Scientist: The target is a MerR family transcriptional regulator from Gammaproteobacteria: MNAETQTTHTISDLARDFDITTRTIRFYEEAGLLEPRREGQQRIYTDADRVKLKLILRGKRLGFSLAESRDIIEMYDPSSGNERQLNALLSKIRERREQLNDQMRELQLMQVELDEAEQRCLDAMNH

The starting design is a 75-residue minibinder: SRAEAMRAIIFRLLRLIAAAGEPEPAEWGYRAFSSPDSDGASDEEVLDMVQFAFVDRSVFLRFEREFRREMRRLA

How does it sit on the target?

Colleague: The structures and outcomes here are all computed predictions, and none is a laboratory measurement. The binder rests its second and third helices, and the loop between them, against a mostly helical surface. Binder Phe52 reaches among target Tyr28, Leu33, Ile56, Lys60, Ser65, Leu66 and Ser69, while binder Trp28, Ala32 and Met49 gather around target Phe27.

Salt bridges accompany this hydrophobic contact. The binder's Glu24, Arg31, Asp37, Glu45 and Asp48 pair with the target's Arg70, Glu30, Arg26, Arg23 and Lys60, respectively. Each mutant is compared with the baseline, the best design up to that point.

Scientist: What does D48R do in the third helix?

Colleague: It ranks lower than the start. Binder Asp48 forms a salt bridge with target Lys60, and arginine would replace that attraction with two neighboring positive charges. Repulsion is a plausible cause, though the mutant cannot be placed reliably enough to read its contacts.

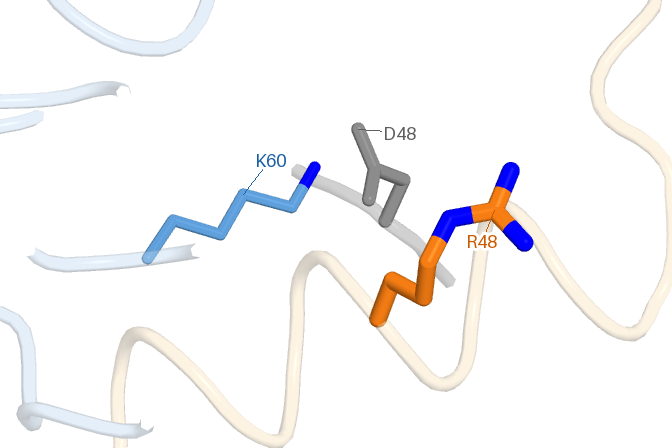
D48R beside target Lys60, with the old side chain in gray, the new one in orange and the target's residues in blue. These views use one predicted model apiece and draw its polar contacts as dashes; the text counts only contacts that most of the models share.

Scientist: And A41Q, in the connecting loop?

Colleague: The calculation disfavors it. Binder Ala41 lies against target Arg23, where a longer, polar glutamine may be hard to accommodate. With the mutant's position uncertain, that remains a guess.

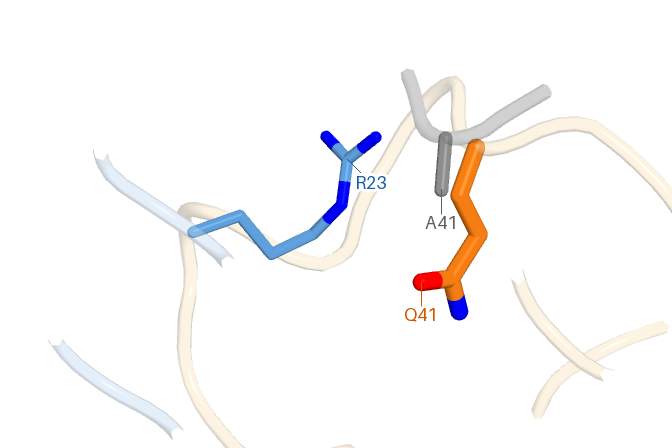
A41Q near target Arg23.

Scientist: What about G29L, in the second helix?

Colleague: Computed binding goes up sharply, and this mutant becomes the baseline. Binder Gly29 has no consistent contact with the target, whereas leucine meets target Phe27. Covering that ring with a hydrophobic side chain probably helps, and leucine also generally supports a helix better than glycine. The gain comes even though binder Trp28 loses target Phe27 and binder Phe52 loses target Leu33.

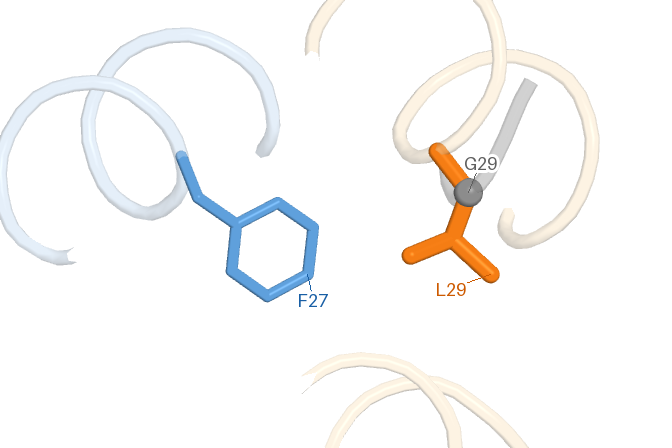
G29L with target Phe27.

Scientist: With Leu29 in place, how does E45H fare?

Colleague: It underperforms badly in silico. From the third helix, binder Glu45 makes a hydrogen bond to target Thr21 and a salt bridge to target Arg23. Histidine is usually neutral and probably cannot do both jobs of the carboxylate. No dependable arrangement emerges for this mutant, and Glu45 stays.

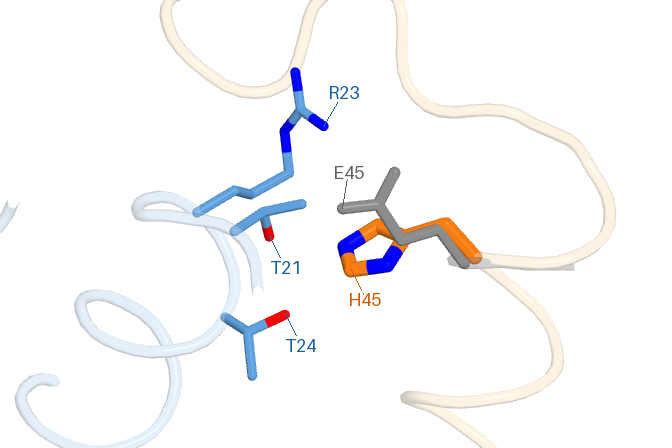
E45H with target Thr21, Arg23 and Thr24.

Scientist: What happens with A53V, further along that helix?

Colleague: It is predicted to destabilize the complex. Binder Ala53 only grazes target Phe27 and Leu66. Valine makes fuller contact with Leu66, but binder Leu29 comes off target Phe27, and binder Arg31 loses its hydrogen bond to the backbone of target Glu30. The branched side chain may gain its own contact by disturbing the neighboring helix.

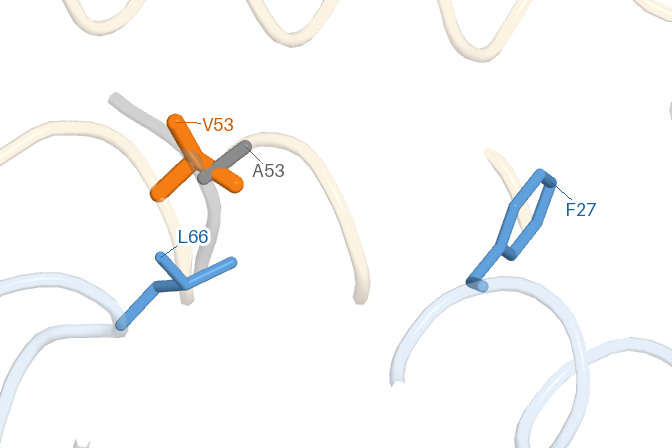
A53V alongside target Phe27 and Leu66.

Scientist: How about W28L, in the second helix?

Colleague: This mutant outperforms the baseline in silico, so Leu28 is carried forward with Leu29. In the previous baseline, binder Trp28 touches target Ala31, Leu66 and Arg70. Leucine keeps Ala31 and trades the others for target Phe27 and Glu30. Binder Phe52 also regains target Leu33, although binder Arg31 gives up its hydrogen bond to the target Glu30 backbone. Leucine seems to fit beside Phe27 more comfortably than the bulky indole.

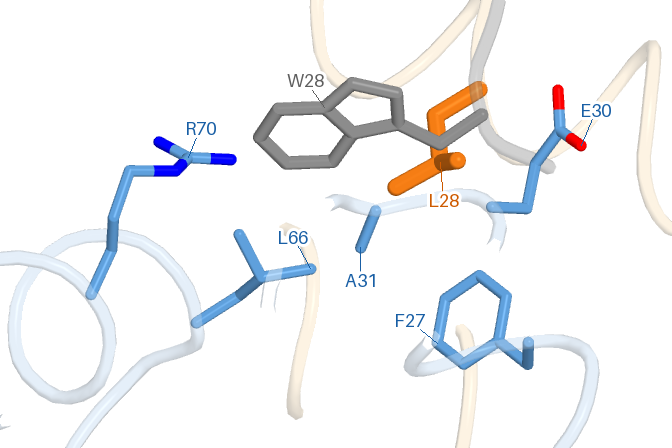
W28L among target Phe27, Glu30, Ala31, Leu66 and Arg70.

Scientist: And M49F, in the third helix?

Colleague: Computed binding goes down. Binder Met49 rests against target Phe27, and phenylalanine extends that contact to target Tyr28 and Leu66. Binder Phe33 and Ser35 also reach the target. However, binder Leu28 loses target Phe27, Glu30 and Ala31, and binder Asp37 ends up near the similarly charged target Glu30. The rigid ring may rearrange the interface at a cost greater than its local gain.

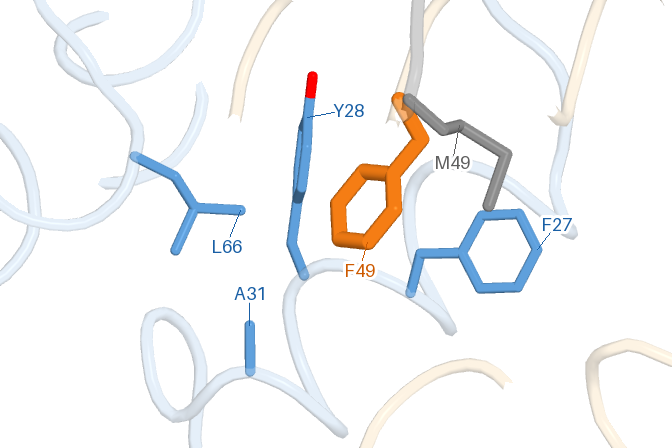
M49F with target Phe27, Tyr28, Ala31 and Leu66.

Scientist: What does V55P do, in the loop after that helix?

Colleague: The ranking is about the same, so the baseline keeps valine. Binder Val55 brushes target Ser65 and Ala67, and proline brushes only Ser65. Binder Met49 picks up target Arg23 without evident benefit. Position 55 appears too peripheral for the swap to matter.

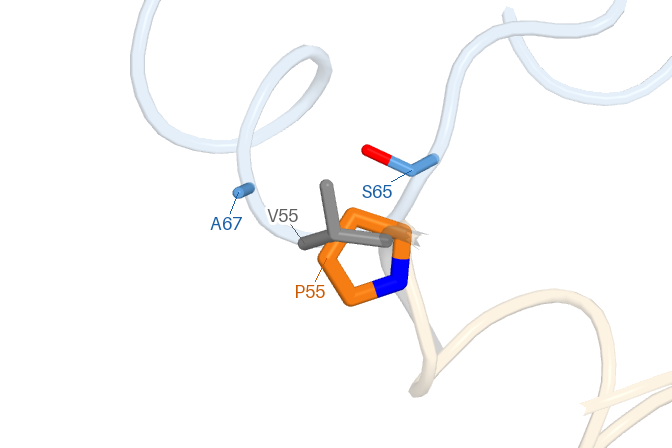
V55P near target Ser65 and Ala67.

Scientist: Where does F52M rank?

Colleague: Far lower. From the third helix, binder Phe52 fills a largely hydrophobic pocket. Methionine retains target Tyr28 and Lys60, along with the hydrogen bond between its backbone and that of target Leu66, but loses the packing against target Leu33, Ile56, Ser65, Leu66 and Ser69. A slender, flexible chain apparently cannot fill the space that the broad ring occupies, even though both are hydrophobic.

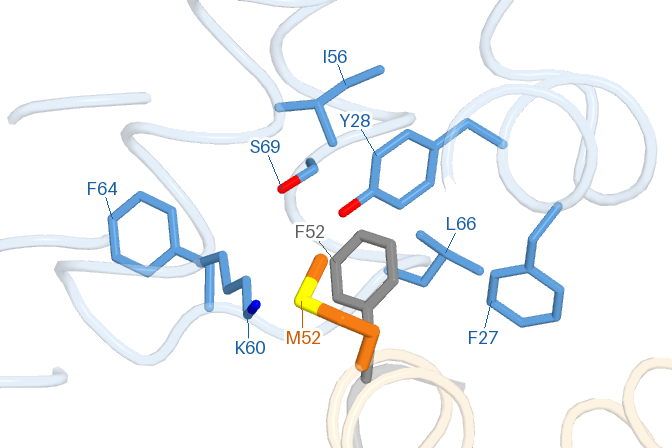
F52M among target Phe27, Tyr28, Ile56, Lys60, Phe64, Leu66 and Ser69.

Scientist: Back in the connecting loop, what about A41L?

Colleague: It is strongly disfavored by the calculation. Leucine touches target Arg23 just as alanine does, but binder Glu45 loses its hydrogen bond to target Thr21. Since polar glutamine also ranks lower here, size is the likelier problem: extra bulk may disturb the polar contacts around Arg23.

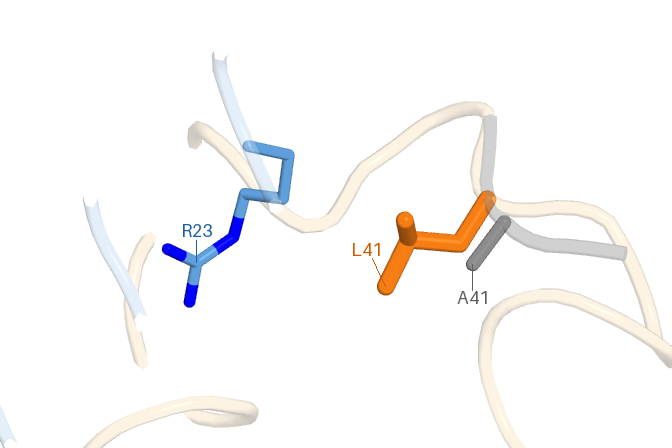
A41L beside target Arg23.

Scientist: And the neighboring edit, G40D?

Colleague: Computed binding is essentially unchanged, and the edit is not kept. Binder Gly40 has only glancing contact with target Arg23, while aspartate forms a salt bridge to it, and binder Glu45 settles against target Thr21. These added contacts don't explain the flat result. Perhaps an arginine already paired with Glu45 gains little from another acid.

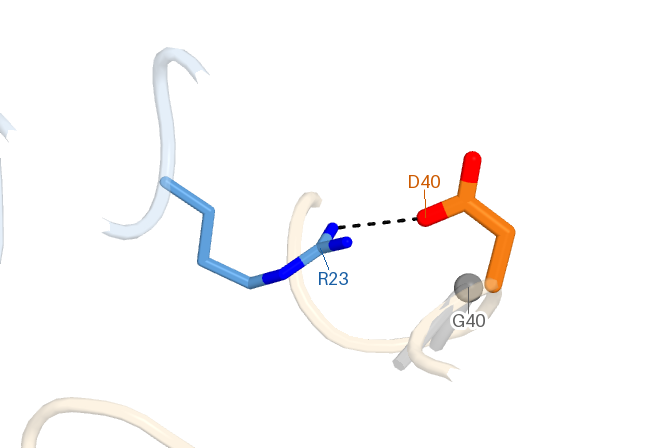
G40D with target Arg23.

Scientist: How does V55M compare?

Colleague: It ranks about level with the baseline, which stays as it is. Methionine lies against target Ala67, which valine only skims, and binder Glu45 again adds contact with target Thr21. Together with the proline result, this suggests a tolerant loop position that contributes little.

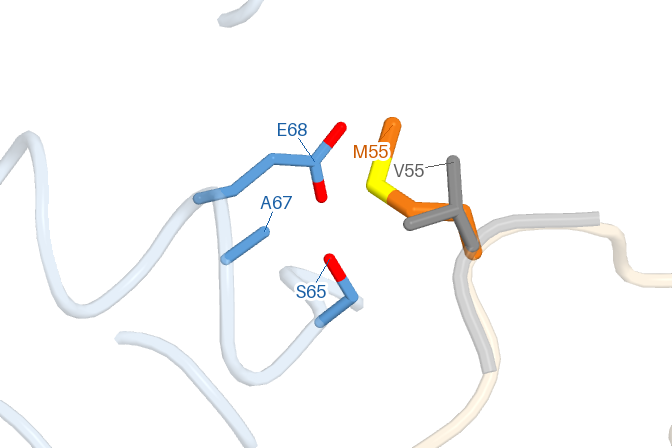
V55M near target Ser65, Ala67 and Glu68.

Scientist: What about P23Q, in the second helix?

Colleague: The calculation shows no real preference, so Pro23 remains. Neither proline nor glutamine makes lasting contact with the target from this binder position, which probably explains the indifference. Binder Met49 gains target Arg23, again without moving the ranking.

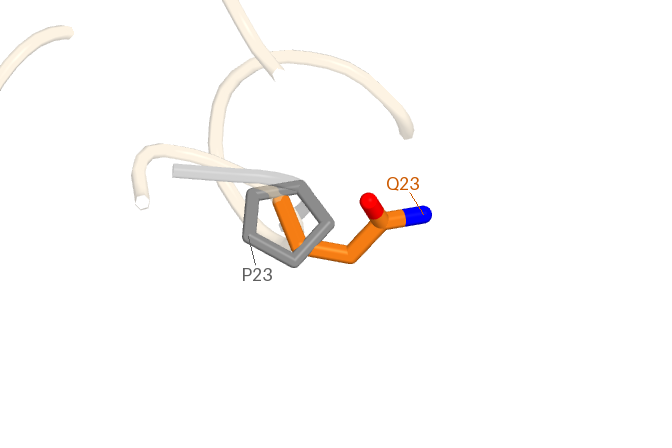
P23Q on the binder, with no target residue close enough to be drawn.

Scientist: What does L28E do?

Colleague: It is predicted to destabilize the complex severely. Binder Leu28 touches target Phe27, Glu30 and Ala31. Glutamate keeps Ala31, reaches target Leu66 and forms a salt bridge with target Arg70, but the binder shifts on the target. Although some contacts form elsewhere, binder Leu29 loses target Phe27, and binder Arg31 loses its salt bridge with target Glu30. The new charge pair seems a poor trade for that hydrophobic fit.

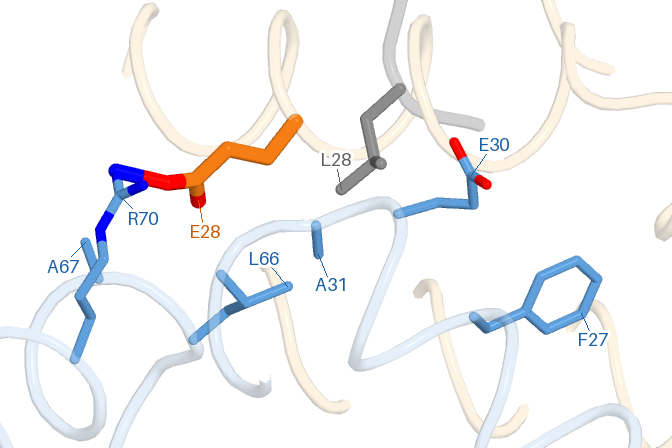
L28E among target Phe27, Glu30, Ala31, Leu66, Ala67 and Arg70.

Scientist: And L28V at the same position?

Colleague: It underperforms in silico. Of leucine's target partners, valine keeps only Ala31. Binder Arg31 again loses its salt bridge to target Glu30, which now lies near the negative binder Asp37. A salt bridge from binder Glu24 to target Arg70 does not make up the difference. Valine is probably too short, so this position appears to need leucine's reach and shape as well as its hydrophobicity.

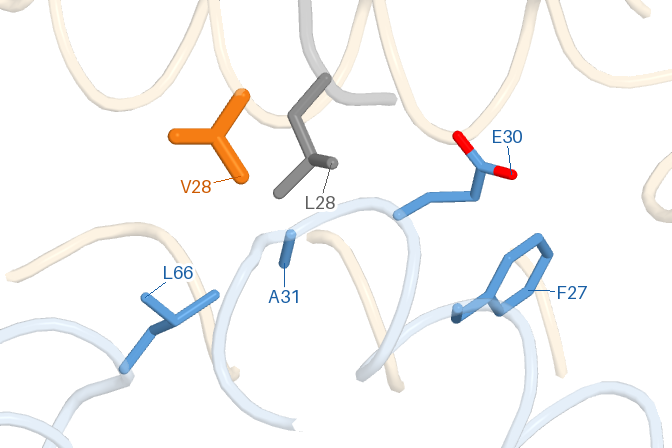
L28V with target Phe27, Glu30, Ala31 and Leu66.

Scientist: How does A32F fare, one helical turn away?

Colleague: It is favored by the calculation and becomes the baseline. Binder Ala32 touches only target Phe27, whereas phenylalanine spreads across target Arg23, Arg26, Phe27 and Glu30. The ring probably benefits from both its aromatic neighbor and the hydrocarbon stems of the charged side chains. Contacts around target Arg23 also reorganize: binder Asp39 takes over a backbone hydrogen bond from Asp37, and binder Met49 makes contact as Ala41 loses it.

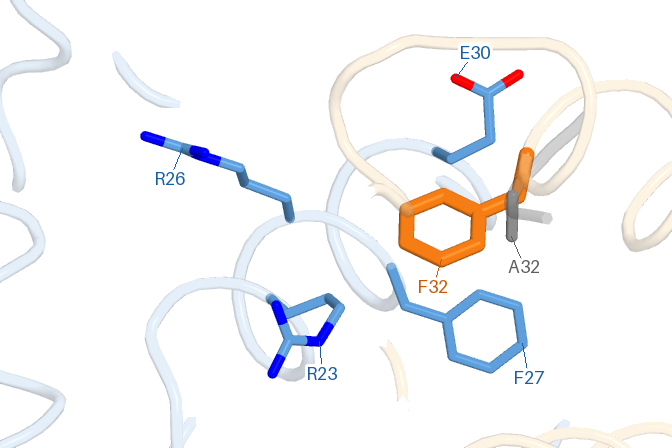
A32F with target Arg23, Arg26, Phe27 and Glu30.

Scientist: Which design ranks highest overall?

Colleague: The one carrying W28L+G29L+A32F. It ranks far above the start, and its interface is predicted with confidence.

Its sequence is: SRAEAMRAIIFRLLRLIAAAGEPEPAELLYRFFSSPDSDGASDEEVLDMVQFAFVDRSVFLRFEREFRREMRRLA

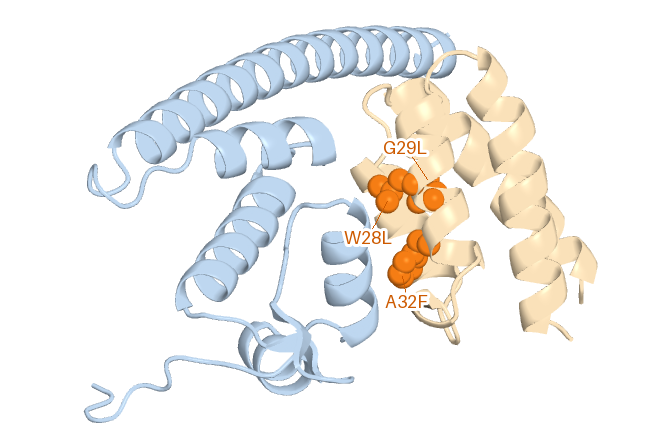
The whole final complex, with the target in pale blue, the binder in pale orange and the side chains changed by W28L+G29L+A32F as orange spheres.

Scientist: So what does this target want from a binder?

Colleague: The predictions favor a well-fitted hydrophobic cluster around target Phe27, built from leucines at binder positions 28 and 29, phenylalanine at 32 and flexible methionine at 49. They also favor the ring of binder Phe52 in the pocket by target Tyr28, Ile56 and Leu66. Around these, they prefer acids at binder positions 45 and 48, facing target Arg23 and Lys60. The top design also pairs binder Arg31 with target Glu30 and binder Asp37 with target Arg43, though no mutant tests either directly.

The calculations argue against histidine at binder position 45, arginine at 48, methionine at 52 and phenylalanine at 49. They also discourage enlarging the alanines at 41 and 53, or making position 28 shorter, much bulkier or acidic. Binder positions 23, 40 and 55 tolerate the edits tried without benefit. Above all, they favor side chains that fit with their neighbors, because a new contact can cost more elsewhere in the interface than it brings.